# Designing a minibinder against a bacterial DGQHR domain-containing protein

A phenylalanine on one of the target's helices offers its ring to the binder, in a site that mixes nonpolar patches with charged loops. The target is a bacterial DGQHR domain-containing protein, possibly a single domain of it. All structures and outcomes here are computed, and none has been tested by experiment.

Target sequence: MENEKPNRVRYTASNITQNKKRFYSLSVPMEVLSKCCYATPREEDPIEGFQRVLDKKRAMQIAHYIDEEGGTIPSAVILSAQEVADVEVIGKGRTIEFTINPKSFLIIDGQHRVYGFSLAKSTLRIPVIIYTGLTKKEEAILFIDVNSKQKSVPTELLLDIKRMAEREGSVEQILRDIFDTFDESSDSILLGKLSPREKSKNKISRVTFNG

Starting binder, 94 residues: MTKKQLEAIKKLILIIYIQKLKEFLRRNGRTEDLAKAEAFEKDFLEGVANGINQLQPLVDFMLSIMIEDDEELAHIIMSFYQQFMDVEEEEEAQ

Substitutions always refer to the binder. Each design is made from, and compared with, the best so far, called the working design.

1. Glu90Lys reverses a charge on binder helix 4, where the glutamate rests against target Leu54 and forms salt bridges with Lys57 and Arg58. The design is predicted to bind more weakly. The binder shifts and the new lysine sits near target Lys57, so repulsion probably replaces attraction. The starting design stays.

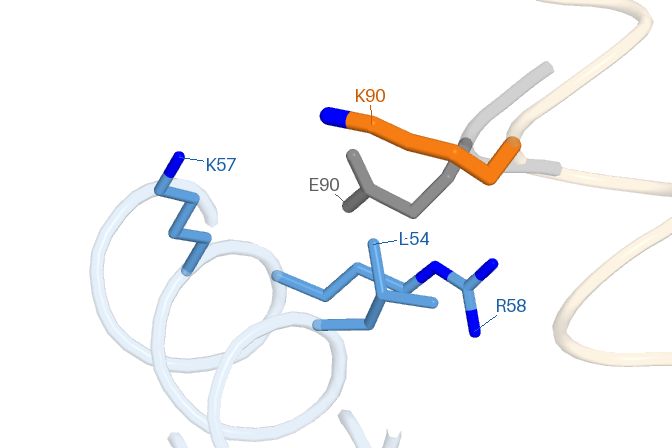
Glu90Lys beside target Leu54, Lys57 and Arg58, with the old side chain gray, the new one orange and target residues blue. Throughout, dashed lines are the polar contacts of just the one model drawn; the description keeps to bonds found in a majority of the models.

2. Met66Gln and Asp69Tyr alter the loop before helix 4. Met66 lies against target Lys136, Lys137 and Ala140, while Asp69 only grazes Thr135 and Lys136. The calculation strongly disfavors the pair. It yields no reliable pose, so the loss of methionine's nonpolar packing is only a possible explanation.

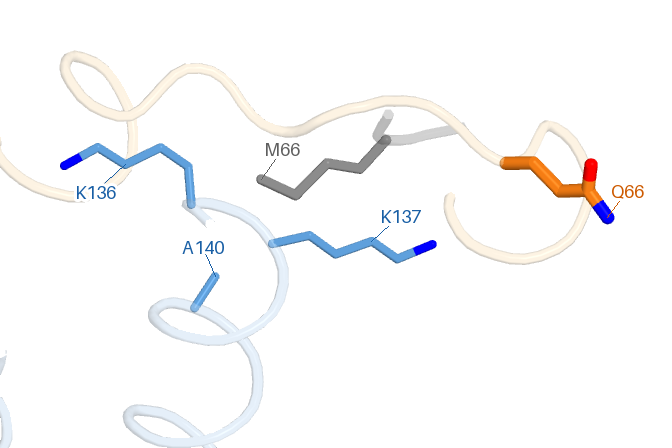
Met66Gln, laid onto the earlier pose, near target Lys136, Lys137 and Ala140.

3. Leu12Phe and Ile16Thr change helix 1, where Leu12 touches target Ile47 and Ile178, and Ile16 touches target Pro46 and Ile47. Predicted binding is tighter, and this becomes the working design. In a shifted pose, the ring meets target Pro46, Ile47 and Leu175, while the threonine has no lasting contact. The larger and smaller side chains may complement each other, but their effects cannot be separated.

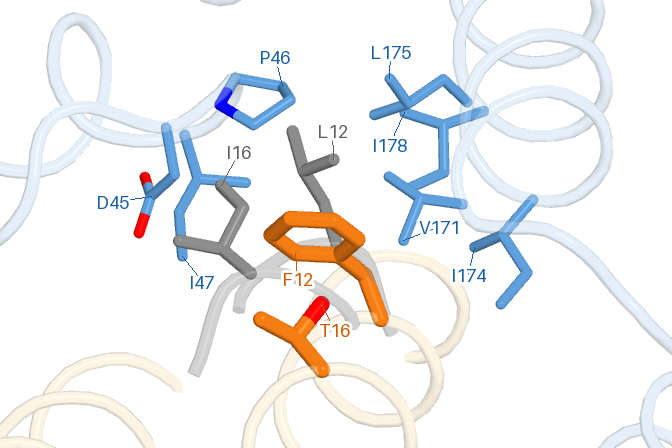
Leu12Phe and Ile16Thr among target Pro46, Ile47, Leu175 and Ile178.

4. Met78Tyr and Asp86Glu both fall on helix 4. Met78 nestles among target Thr40, Leu106, Ala140 and Phe143, and Asp86 pairs with target Arg42 and Arg58. Together they are predicted to destabilize the complex greatly. The tyrosine keeps those neighbors and hydrogen-bonds to the target Ala140 backbone, while the glutamate reaches target His112 but loses Arg58. Either a rigid ring in the pocket or the lost salt bridge could be responsible.

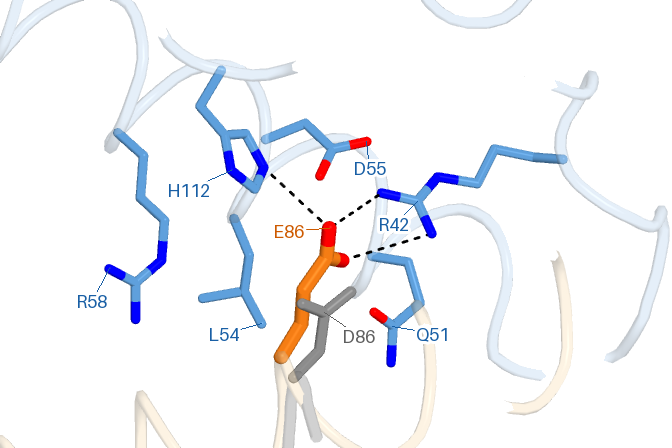
Asp86Glu with target Arg42, Asp55, Arg58 and His112.

5. Met78Arg and Asp86Ile revisit the same pocket and the same arginine pairings. Much weaker binding is predicted. The binder moves, its new arginine retains only target Leu106 and Phe143, and the isoleucine touches target Asn147. Placing a charge in a largely nonpolar pocket and removing salt bridges are both plausible costs.

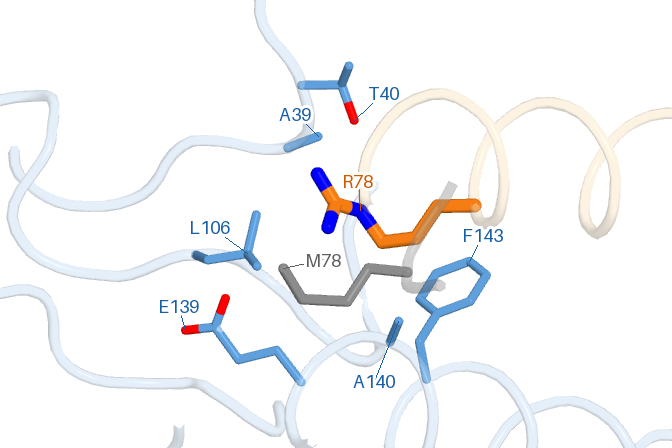
Met78Arg among target Thr40, Leu106, Ala140 and Phe143.

6. Lys10His, Met78Tyr and Glu89Lys come together. Lys10 has no regular partner, Met78 occupies its pocket, and Glu89 forms salt bridges with target Arg58 and Lys149. The design is strongly disfavored. In the altered pose, the histidine stays free, the tyrosine trades target Leu106 for Pro41, and the new lysine lies against target Arg58. Repulsion may contribute, as may the tyrosine's bulk.

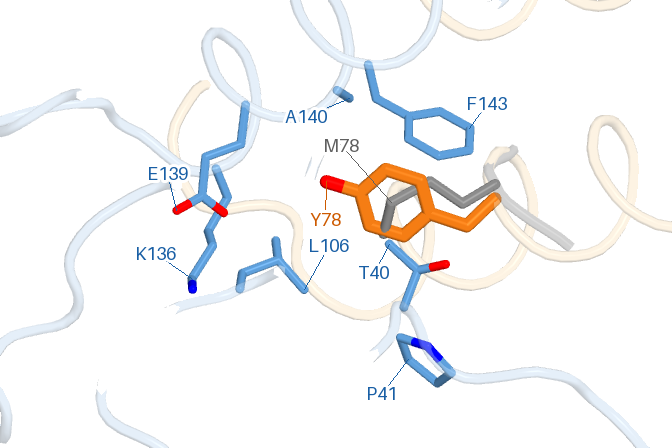
Met78Tyr near target Thr40, Pro41, Leu106 and Phe143, with the old binder laid onto the new pose.

7. Gln5Met replaces a helix 1 residue that touches target Phe182 and hydrogen-bonds to Ser185. Alongside it, Glu68Lys replaces a loop residue that hydrogen-bonds to target Thr135 and, backbone to backbone, to Lys136 and Lys137. The complex is predicted to be far less stable. The bonds to target Ser185, Thr135 and Lys136 disappear, suggesting that one or both sites serve as polar anchors.

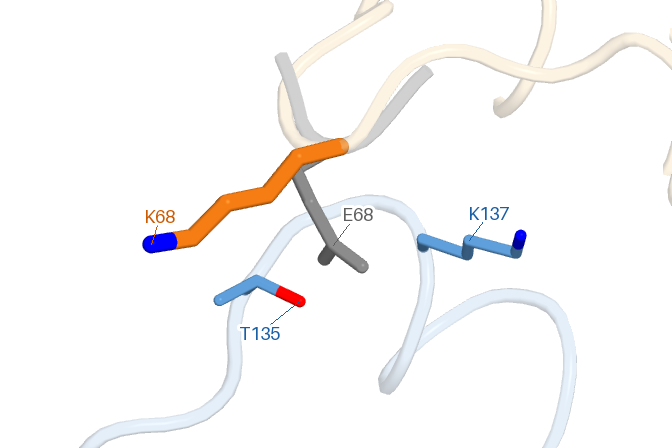
Glu68Lys beside target Thr135 and Lys137, with the old binder laid onto the new pose.

8. Lys11Leu, Val48Trp and Gln83Arg span helices 1, 2 and 4. Lys11 contacts target Ile161, which Val48 merely brushes, and Gln83 rests on target Gln51. The calculation favors this design, and all three substitutions carry forward. The leucine meets target Leu157 and Ile178, the tryptophan covers target Val153 and Ile161, and the arginine forms salt bridges with target Asp45 and Glu48. Both nonpolar packing and charge pairing may help.

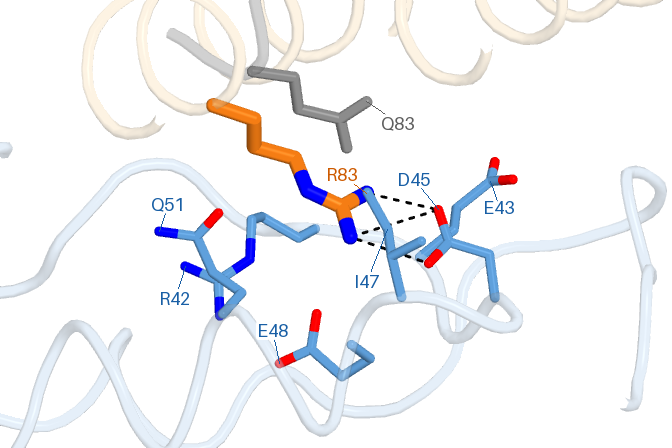
Gln83Arg with target Arg42, Asp45, Glu48 and Gln51.

9. Arg83Gln reverts only the residue paired with target Asp45 and Glu48. This design is predicted to bind more weakly, so the arginine stays. Glutamine settles on target Gln51 without those salt bridges. The comparison isolates a benefit from arginine, whose attraction to the acidic patch apparently outweighs its closeness to target Arg42.

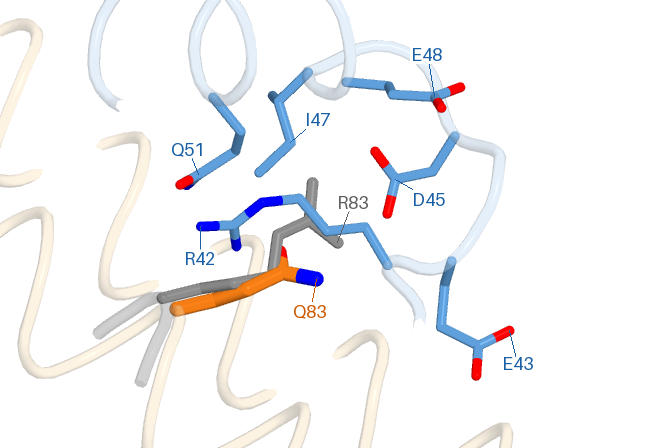
Arg83Gln with target Arg42, Asp45, Glu48 and Gln51.

10. Thr16Ile enlarges a residue that scarcely reaches target Leu175, and Arg83Glu reverses the charge facing target Asp45 and Glu48. Predicted binding weakens sharply. The isoleucine touches target Glu44, while the glutamate hydrogen-bonds to the backbone of target Glu43 and Glu44. Losing the arginine's salt bridges likely matters, though the isoleucine may share the cost.

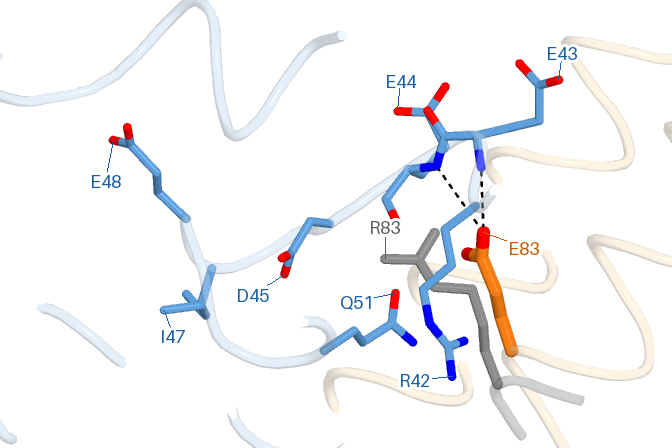
Arg83Glu beside target Arg42, Glu43, Glu44, Asp45 and Glu48.

11. Lys10Ala trims a helix 1 side chain that now leans on target Pro154. It is predicted to destabilize the complex markedly. Alanine makes only a glancing contact with target Leu157, and binder Ile15 and Tyr81 lose contacts too. The long lysine may help seat the binder, but the local change hardly explains so large an effect.

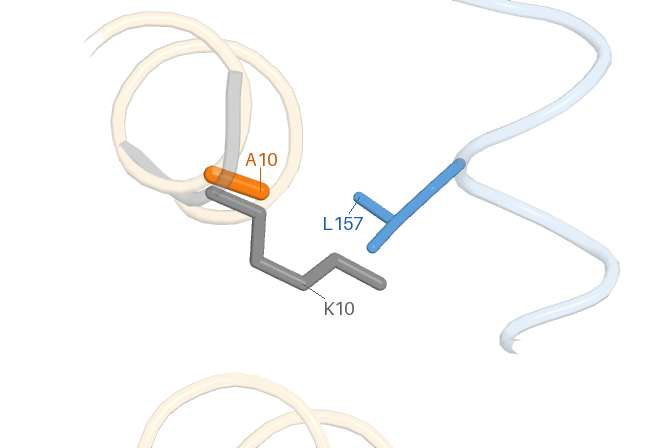
Lys10Ala near target Leu157, with the old binder laid onto the new pose.

12. Trp48Ile shrinks the helix 2 residue lying on target Val153 and Ile161. The design is predicted to bind more tightly and becomes the working design. Isoleucine keeps target Val153 and exchanges Ile161 for Thr155 and Leu158. A compact, branched side chain may fit this target loop more easily.

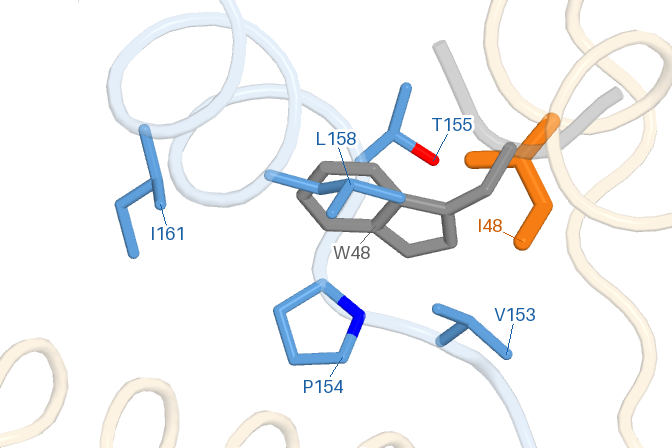
Trp48Ile against target Val153, Thr155, Leu158 and Ile161.

13. Gln5Asn and Leu6Ile modify the start of helix 1. Gln5 now hydrogen-bonds to the backbone of target Leu191 and Gly192, and Leu6 touches target Phe50. The calculation disfavors the pair. As the pose shifts, the asparagine bonds to target Ser185 and the isoleucine finds no stable partner. Reach and branching seem to matter even when chemistry is conserved.

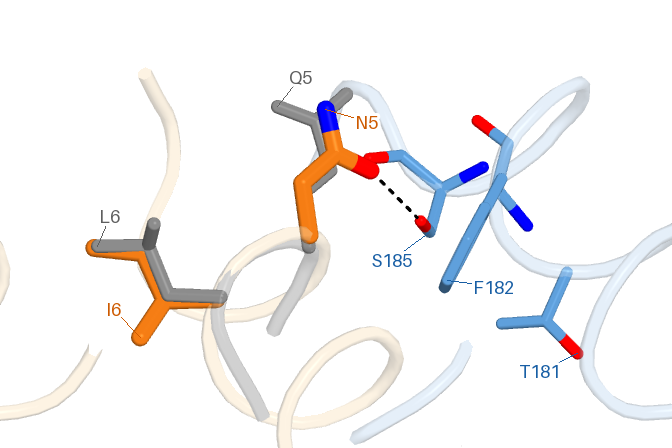
Gln5Asn and Leu6Ile near target Thr181, Phe182 and Ser185, with the old binder laid onto the new pose.

14. Ala74Trp and Ser79Trp put large rings on helix 4, where Ala74 touches target Lys136 and Ser79 skims target Thr40, Pro41 and Arg42. The result is much weaker predicted binding. Binder Trp74 gains target Leu106 and Glu139, and Trp79 lies on target Arg42, yet helix 1 loses contacts. The added bulk may disturb the fit elsewhere.

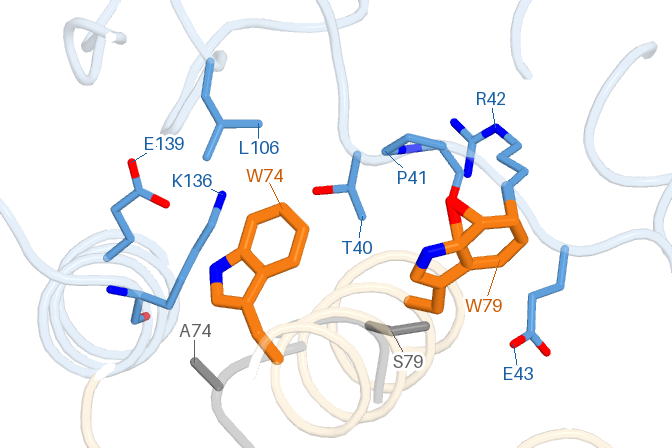
Ala74Trp and Ser79Trp among target Arg42, Leu106, Lys136 and Glu139.

15. Phe12Leu and Gln19Met return to helix 1. Phe12 contacts target Asp45, Pro46, Ile47, Leu175, Arg176 and Phe179, whereas Gln19 has no consistent partner. The pair is predicted to stabilize the complex and is kept. The leucine touches only target Ile47, and the methionine remains unengaged. These contacts do not explain the gain, which may come from a shift that brings binder Glu7 to target Leu158 and binder Ala8 to target Phe182.

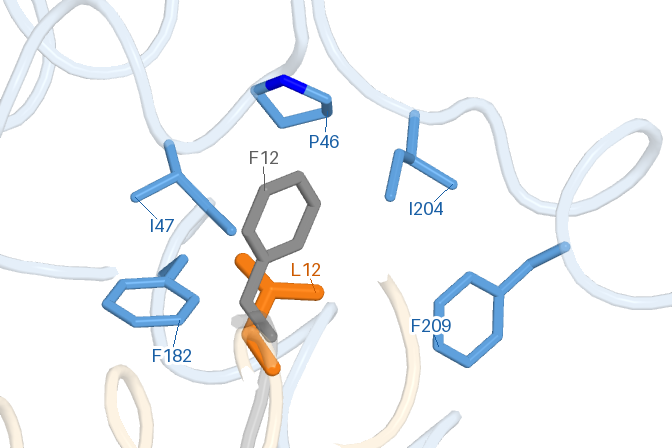
Phe12Leu near target Pro46, Ile47 and Phe182, with the old binder laid onto the new pose.

16. Tyr81Phe removes a hydroxyl from the helix 4 ring lying on target Phe143, Ile144, Asn147 and Ser148. With it, Asp86Gln neutralizes a partner of target Arg58. The calculation disfavors this design heavily. The pose changes, but the ring keeps its neighbors, while the glutamine hydrogen-bonds to target Gln51 and Asp55 and loses Arg58. The missing salt bridge is a likely cause, although the hydroxyl may also count.

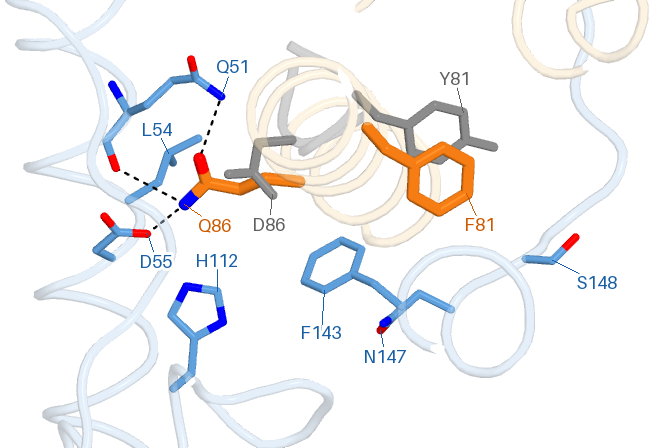
Tyr81Phe and Asp86Gln with target Gln51, Asp55, Phe143 and Ser148.

Design 15 is the best overall, predicted to bind far more tightly than the start, with a confidently modelled interface. It carries Lys11Leu, Ile16Thr, Gln19Met, Val48Ile and Gln83Arg, with position 12 back at leucine.

Final sequence: MTKKQLEAIKLLILITYIMKLKEFLRRNGRTEDLAKAEAFEKDFLEGIANGINQLQPLVDFMLSIMIEDDEELAHIIMSFYQRFMDVEEEEEAQ

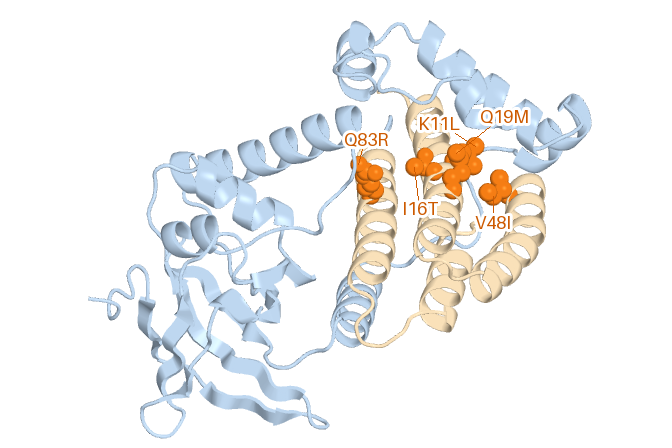
The final complex, with the target pale blue, the binder pale orange and side chains that differ from the start as orange spheres.

The predictions favor a binder whose helix 4 combines nonpolar packing with matched charges. Binder Met78 and Tyr81 cover the region around target Phe143. Binder Arg83 pairs with target Asp45 and Glu48, while acidic residues at binder positions 86, 89 and 90 face the basic patch of target Lys57 and Arg58. Single substitutions support the choices at 83 and 90, whereas the others rest on combined changes.

Elsewhere, the favored binder keeps lysine at 10, prefers isoleucine to tryptophan at 48, and presents nonpolar side chains at 9, 11, 12 and 13 toward target Ile47, Phe50, Ile178 and Phe182. Its Met66 and Glu68 hold a loop against target Lys136 and Lys137, and its Gln5 supplies a hydrogen bond. The choice between leucine and phenylalanine at 12 appears to depend on context.

The calculations disfavor designs that strip out the matched charges, put tyrosine or arginine at binder position 78, or place tryptophans at both 74 and 79. New local contacts often accompany weaker predicted binding, so each substitution is best judged by the fit of the whole binder.